# Interface substitutions in an antibody Fv against a KTSC domain-containing protein

Target, a KTSC domain-containing protein from Bacillaceae: MTNRSDHVAGATINSVSYDEKTYTLYVKFDNNVTHIFHDIPSHIYVALSSQTVDDREQYYEEKLKGQFRSQIIDPNS

Starting Fv, with heavy (H:) and light (L:) chains each numbered sequentially: VH: QVQLVQSGSELKKPGASVRISCKASGYGTPSNILNWVRQAPGQGLEWMGWINIDLGLTTYAQAFTGRFVFSLDTSVNTAYLQINSLEAGDTAVYYCARDGGGGSLGMAYWGQGTLVTVSS VL: QSALTQPPSASGSPGQSVTISCTGTSSDIGGYNYVSWYQQHPGSAPKLIIYENSKRPSGVPDRFSGSKSGNTASLTVSGLQAEDEADYYCSSSANGETDVFGGGTKLTVL

All structures and binding outcomes here are computed rather than measured.

## The light-chain loops, CDR-H1 and CDR-H2

The first variant combines L:N33S and L:E97P. In the starting design, L:Asn33 rests against target Gly66, while L:Glu97 contacts target Gln71 and Ile72 and hydrogen-bonds to the Ile72 backbone. The variant is predicted to engage the target less tightly than its parent. Its placement is too uncertain to assign contacts. Proline may distort CDR-L3, but either substitution could be responsible, and neither is kept.

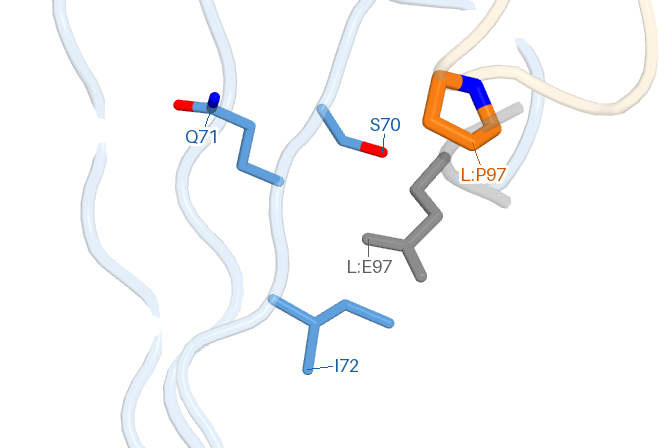
L:E97P beside target Ser70, Gln71 and Ile72, with the old side chain gray, the new one orange and target residues blue. Only one of the repeated predictions is pictured each time, with dashes for its possible hydrogen bonds; some don't hold up in repeat predictions, and the text doesn't count them.

L:G30S alters a CDR-L1 residue with no consistent target contact. This binder is expected to bind about as avidly as the parent, which is retained. The serine also makes no lasting contact, which probably explains the tolerance, although a hydrogen bond from the L:Gly96 backbone to target Ser70 disappears.

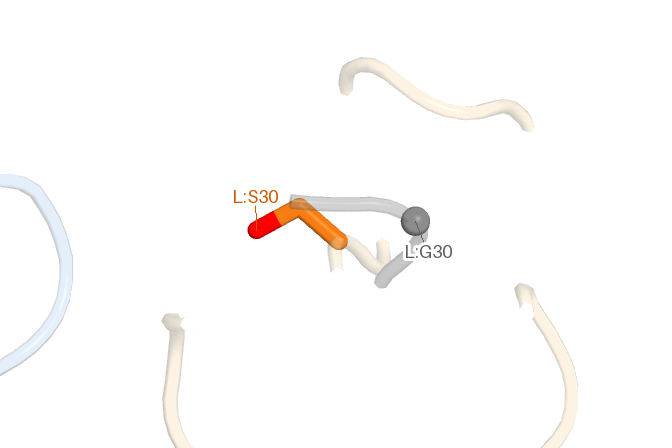
L:G30S, with no target residue near enough to draw.

The next variant carries H:D54N, L:Y34F and L:N95I. H:Asp54 grazes target Lys21 and Thr22, and L:Asn95 has no steady partner. L:Tyr34 pairs backbones with target Gly66 and both packs against and hydrogen-bonds to target Gln67. According to the prediction, the variant binds much like the parent, which stays. L:Phe34 loses only the bond to Gln67, H:Asn54 remains peripheral, and L:Ile95 reaches target Ser5 and Lys65. The tyrosine hydroxyl may be dispensable, or the new packing may offset its loss.

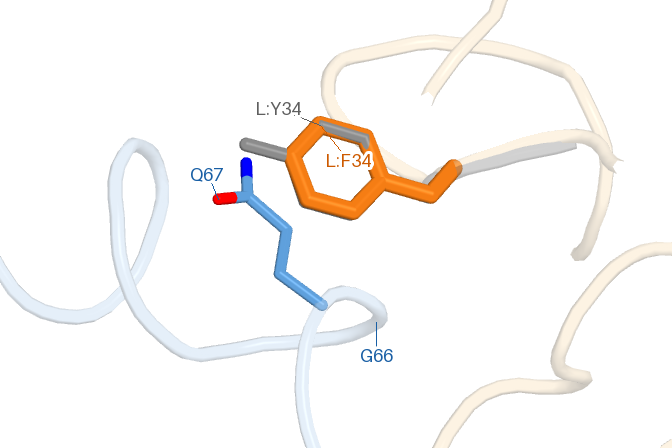
L:Y34F with target Gly66 and Gln67.

H:I33K and H:D54H change the CDR-H1 isoleucine lying against target His38 and Arg69, along with the peripheral CDR-H2 aspartate. The binder bearing them is predicted to engage the target far less tightly than the parent and is discarded. No reliable pose emerges. A lysine beside the positively charged Arg69 is a plausible cause, though the histidine's effect is not separated.

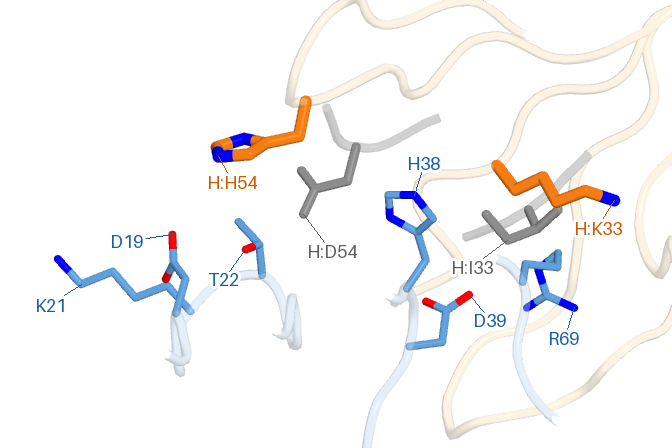
H:I33K and H:D54H among target Lys21, Thr22, His38, Asp39 and Arg69.

H:D54V and L:E97Q remove two negative charges, one skimming target Lys21 and Thr22, the other lying along target Gln71 and Ile72. This binder is expected to bind more avidly and becomes the parent. H:Val54 packs against Thr22, and L:Gln97 contacts target Ser70 and Ile72 without the former hydrogen bond. L:Ser93 gains a bond to target Arg69, while L:Tyr32 trades hydrogen bonds for packing. These neutral side chains may fit their mostly uncharged neighbors better, but the gain belongs to the pair.

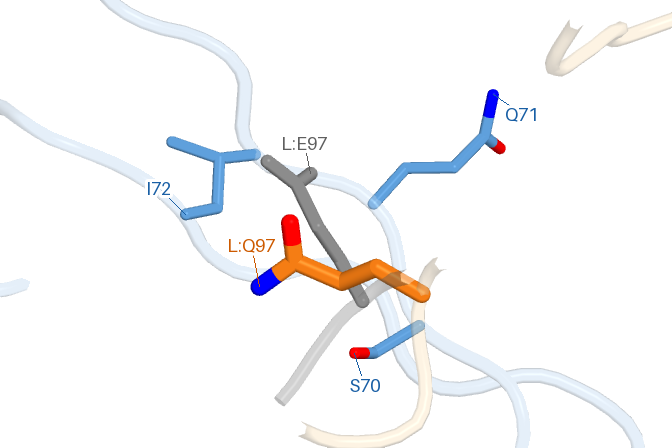
L:E97Q with target Ser70, Gln71 and Ile72.

H:I33M revisits the contact with target His38 and Arg69, while L:Y32G removes a ring that covers target Glu61, Glu62 and Gln67. The prediction has this variant binding worse than the parent, and it is dropped. H:Met33 keeps both partners, but L:Gly32 scarcely reaches Gln67, and CDR-L3 loses hydrogen bonds to target Arg69 and Ser70. The missing ring is the likelier cause, though it is not tested alone.

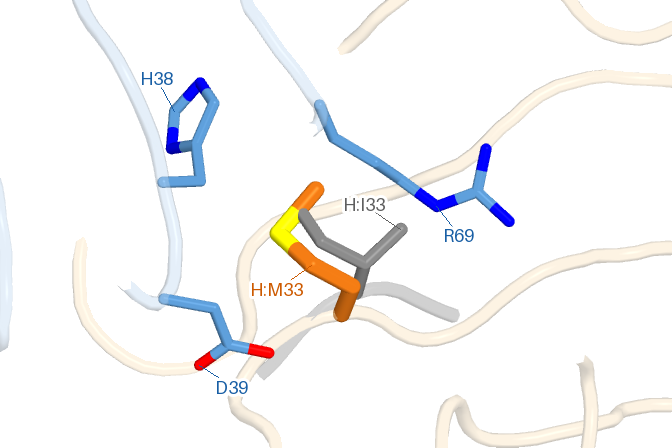
H:I33M with target His38, Asp39 and Arg69.

## CDR-H3 and the target segment from Gly66 to Gln71

H:G102L adds a side chain where CDR-H3 only brushes target Asp39, Pro41 and Phe68. The binder bearing it is predicted to engage the target more tightly and becomes the parent. H:Leu102 settles against target Tyr23, Asp39 and Pro41, and some light-chain contacts rearrange. The leucine probably buries nonpolar ring surfaces that glycine leaves exposed.

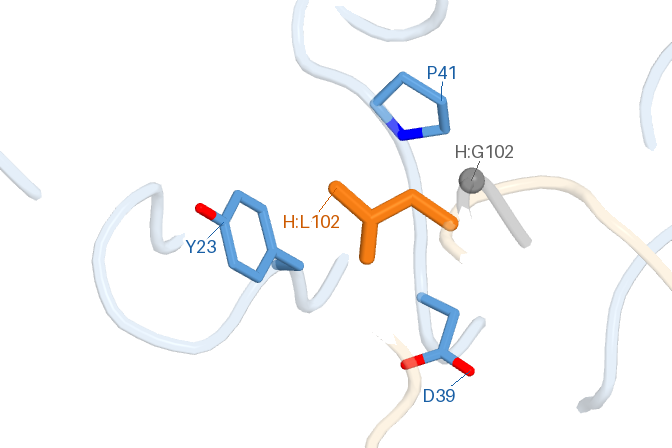
H:G102L with target Tyr23, Asp39 and Pro41.

H:T58L, H:D99Q and H:G101P come together. H:Thr58 bonds to target Gln71 through its backbone. H:Asp99 forms a salt bridge with target Arg69 but sits near the like-charged target Asp39, which H:Gly101 grazes. The variant is expected to bind about as avidly as the parent and is not adopted. H:Leu58 keeps the backbone bond, H:Gln99 hydrogen-bonds to Arg69, H:Pro101 has no steady contact, and H:Thr59 loses its bond to Gln71. Relief of repulsion may balance the lost salt bridge.

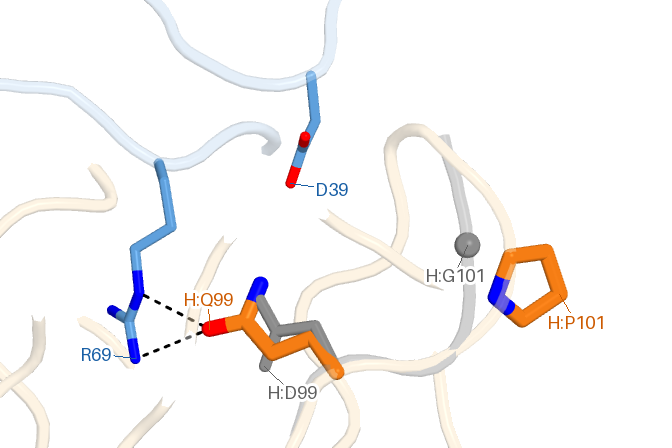
H:D99Q and H:G101P with target Asp39 and Arg69.

H:V54Y and H:T58P replace a valine that now only skims target Thr22 and the threonine whose backbone bonds to target Gln71. According to the prediction, this variant binds worse, so the parent stays. H:Tyr54 finds no stable partner, H:Pro58 loses the bond, and H:Leu57 leaves target His38. Proline lacks an amide hydrogen and restricts the backbone, which could explain why it fares differently from leucine, though the bulky tyrosine may contribute.

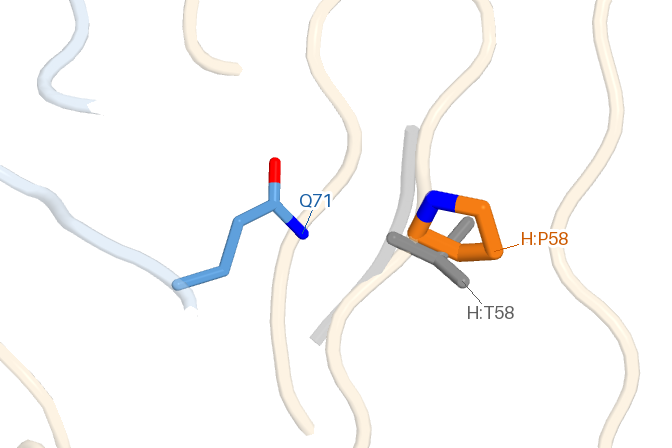
H:T58P with target Gln71.

H:T58L and H:D99Q return at the contacts with target Gln71 and Arg69, now joined by L:Y34L, which replaces the tyrosine bonded to target Gly66 and Gln67. This binder is predicted to engage the target more tightly, and all three substitutions pass into the new parent. H:Leu58 and H:Gln99 bond as before. L:Leu34 and L:Tyr32 both pack against Gln67 and give up their hydrogen bonds. The earlier combination with H:G101P points toward L:Y34L as the source of the gain, but that proline could have masked a benefit of the shared pair. The contacts offer no clear explanation.

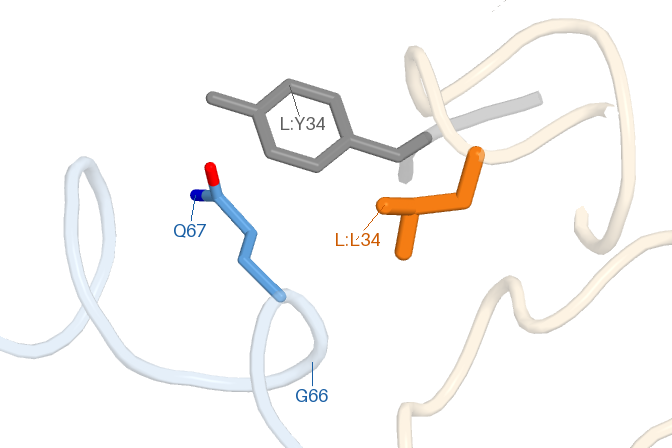
L:Y34L with target Gly66 and Gln67.

H:Q99D reverts the glutamine that hydrogen-bonds to target Arg69. The revertant is expected to bind about as avidly as the parent, so glutamine stays. The salt bridge returns, together with the unfavorable approach to target Asp39, again suggesting that attraction and repulsion roughly cancel.

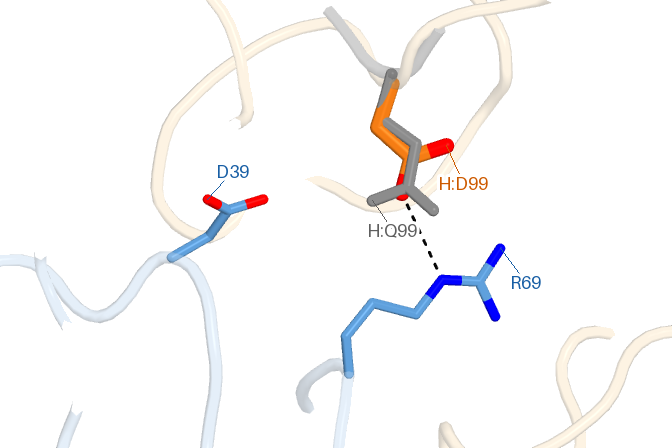
H:Q99D with target Asp39 and Arg69.

## The loops facing target Ser70, Asp39 and Thr22

L:N95D adds charge to a CDR-L3 residue in glancing contact with target Gly66 and Ser70. Predicted binding is essentially unchanged, and the parent is kept. L:Asp95 forms a backbone hydrogen bond to Ser70, but its carboxylate gains no partner, consistent with a side chain that matters little.

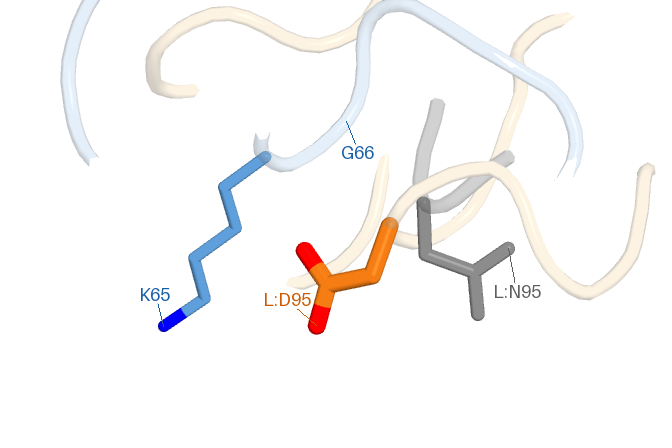
L:N95D with target Lys65 and Gly66.

H:L102N and H:G103H alter the leucine covering target Tyr23, Asp39 and Pro41 and the glycine that pairs backbones with Asp39. The binder bearing them is predicted to engage the target less tightly than the parent and is set aside. H:His103 bonds to the Asp39 backbone and contacts target Pro41 and Phe68, but H:Asn102 holds no steady contact. The histidine apparently cannot make up for the lost hydrophobic packing.

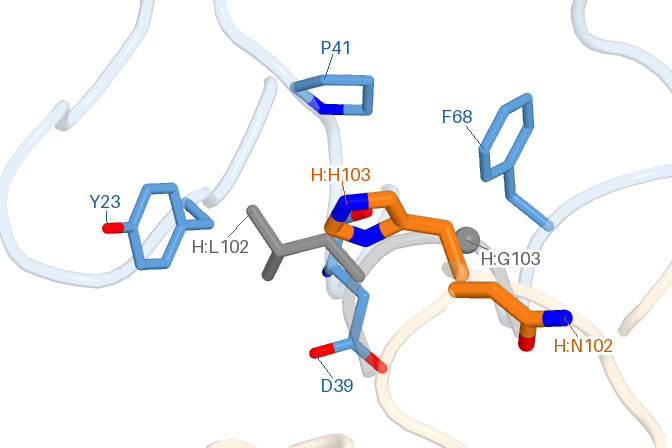
H:L102N and H:G103H with target Tyr23, Asp39, Pro41 and Phe68.

H:S31Q lengthens a CDR-H1 side chain that hydrogen-bonds to target Asp39. This binder is expected to bind less avidly than the parent and is not kept. H:Gln31 hardly reaches Asp39, although H:Asn32 and H:Ile33 gain bonds to it and H:Pro30 meets target Tyr23. Serine's short reach probably positions a donor that these new contacts do not replace.

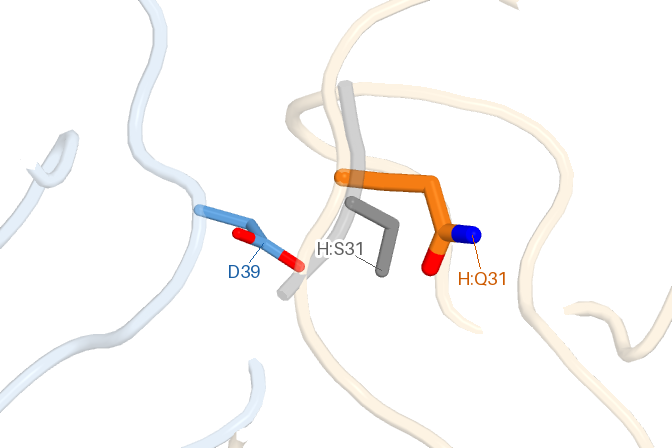
H:S31Q with target Asp39.

L:G96Y replaces a glycine whose backbone bonds to target Arg69 and Ser70. According to the prediction, the variant binds worse, and the parent stands. L:Tyr96 lies against target Gly66, but both bonds vanish, as does the packing of L:Gln97 on target Ile72. The close backbone approach likely depends on glycine's small size or flexibility.

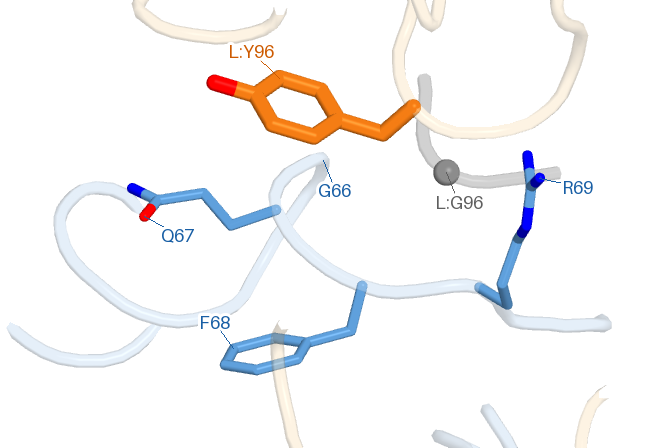
L:G96Y with target Gly66, Gln67, Phe68 and Arg69.

H:P30D and H:L55T change a proline that grazes target Tyr23 and Asp39 and a leucine spanning target Thr22 and Thr24. This binder is predicted to engage the target less tightly than the parent and is dropped. H:Asp30 remains marginal, and H:Thr55 reaches only Thr22. Reduced packing, a negative charge near Asp39, or both may be responsible.

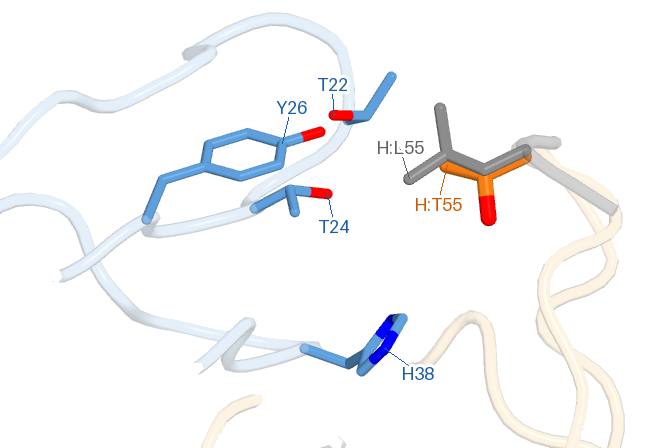
H:L55T with target Thr22, Thr24, Tyr26 and His38.

## The whole interface

The best design carries H:D54V, H:T58L, H:D99Q, H:G102L, L:Y34L and L:E97Q, and is predicted to bind far better than the starting Fv.

Its sequence is: VH: QVQLVQSGSELKKPGASVRISCKASGYGTPSNILNWVRQAPGQGLEWMGWINIVLGLLTYAQAFTGRFVFSLDTSVNTAYLQINSLEAGDTAVYYCARQGGLGSLGMAYWGQGTLVTVSS VL: QSALTQPPSASGSPGQSVTISCTGTSSDIGGYNLVSWYQQHPGSAPKLIIYENSKRPSGVPDRFSGSKSGNTASLTVSGLQAEDEADYYCSSSANGQTDVFGGGTKLTVL

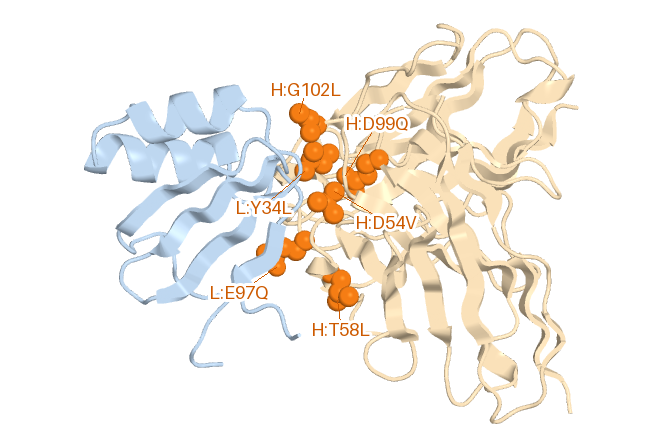
The final complex, with the target pale blue, the binder pale orange and side chains that differ from the start as orange spheres.

The predictions favor a binder centered on target His38, Asp39 and Arg69. H:Ile33 and H:Trp50 supply nonpolar packing against His38 and Arg69, L:Asp99 forms a salt bridge with Arg69, and either H:Gln99 or H:Asp99 serves as a further partner. Target Asp39 is best met by the short donor H:Ser31, supported by the H:Gly103 backbone.

Around this center, the models favor hydrophobic cover: H:Leu102 on target Tyr23 and Pro41, which is the only gain traced to a single substitution, H:Leu55 on target Thr22 and Thr24, and L:Tyr32 and L:Leu34 on target Gln67. Neutral H:Val54 and L:Gln97 are favored as a pair. Backbone bonds from L:Gly96 and H:Leu58 hold the target segment from Arg69 to Gln71.

The predictions argue against enlarging L:Gly96 or H:Ser31. Less certainly, because these changes come in pairs, they also disfavor lysine in place of H:Ile33, proline in place of H:Leu58 or L:Gln97, and small or polar replacements for L:Tyr32, H:Leu55 and H:Leu102.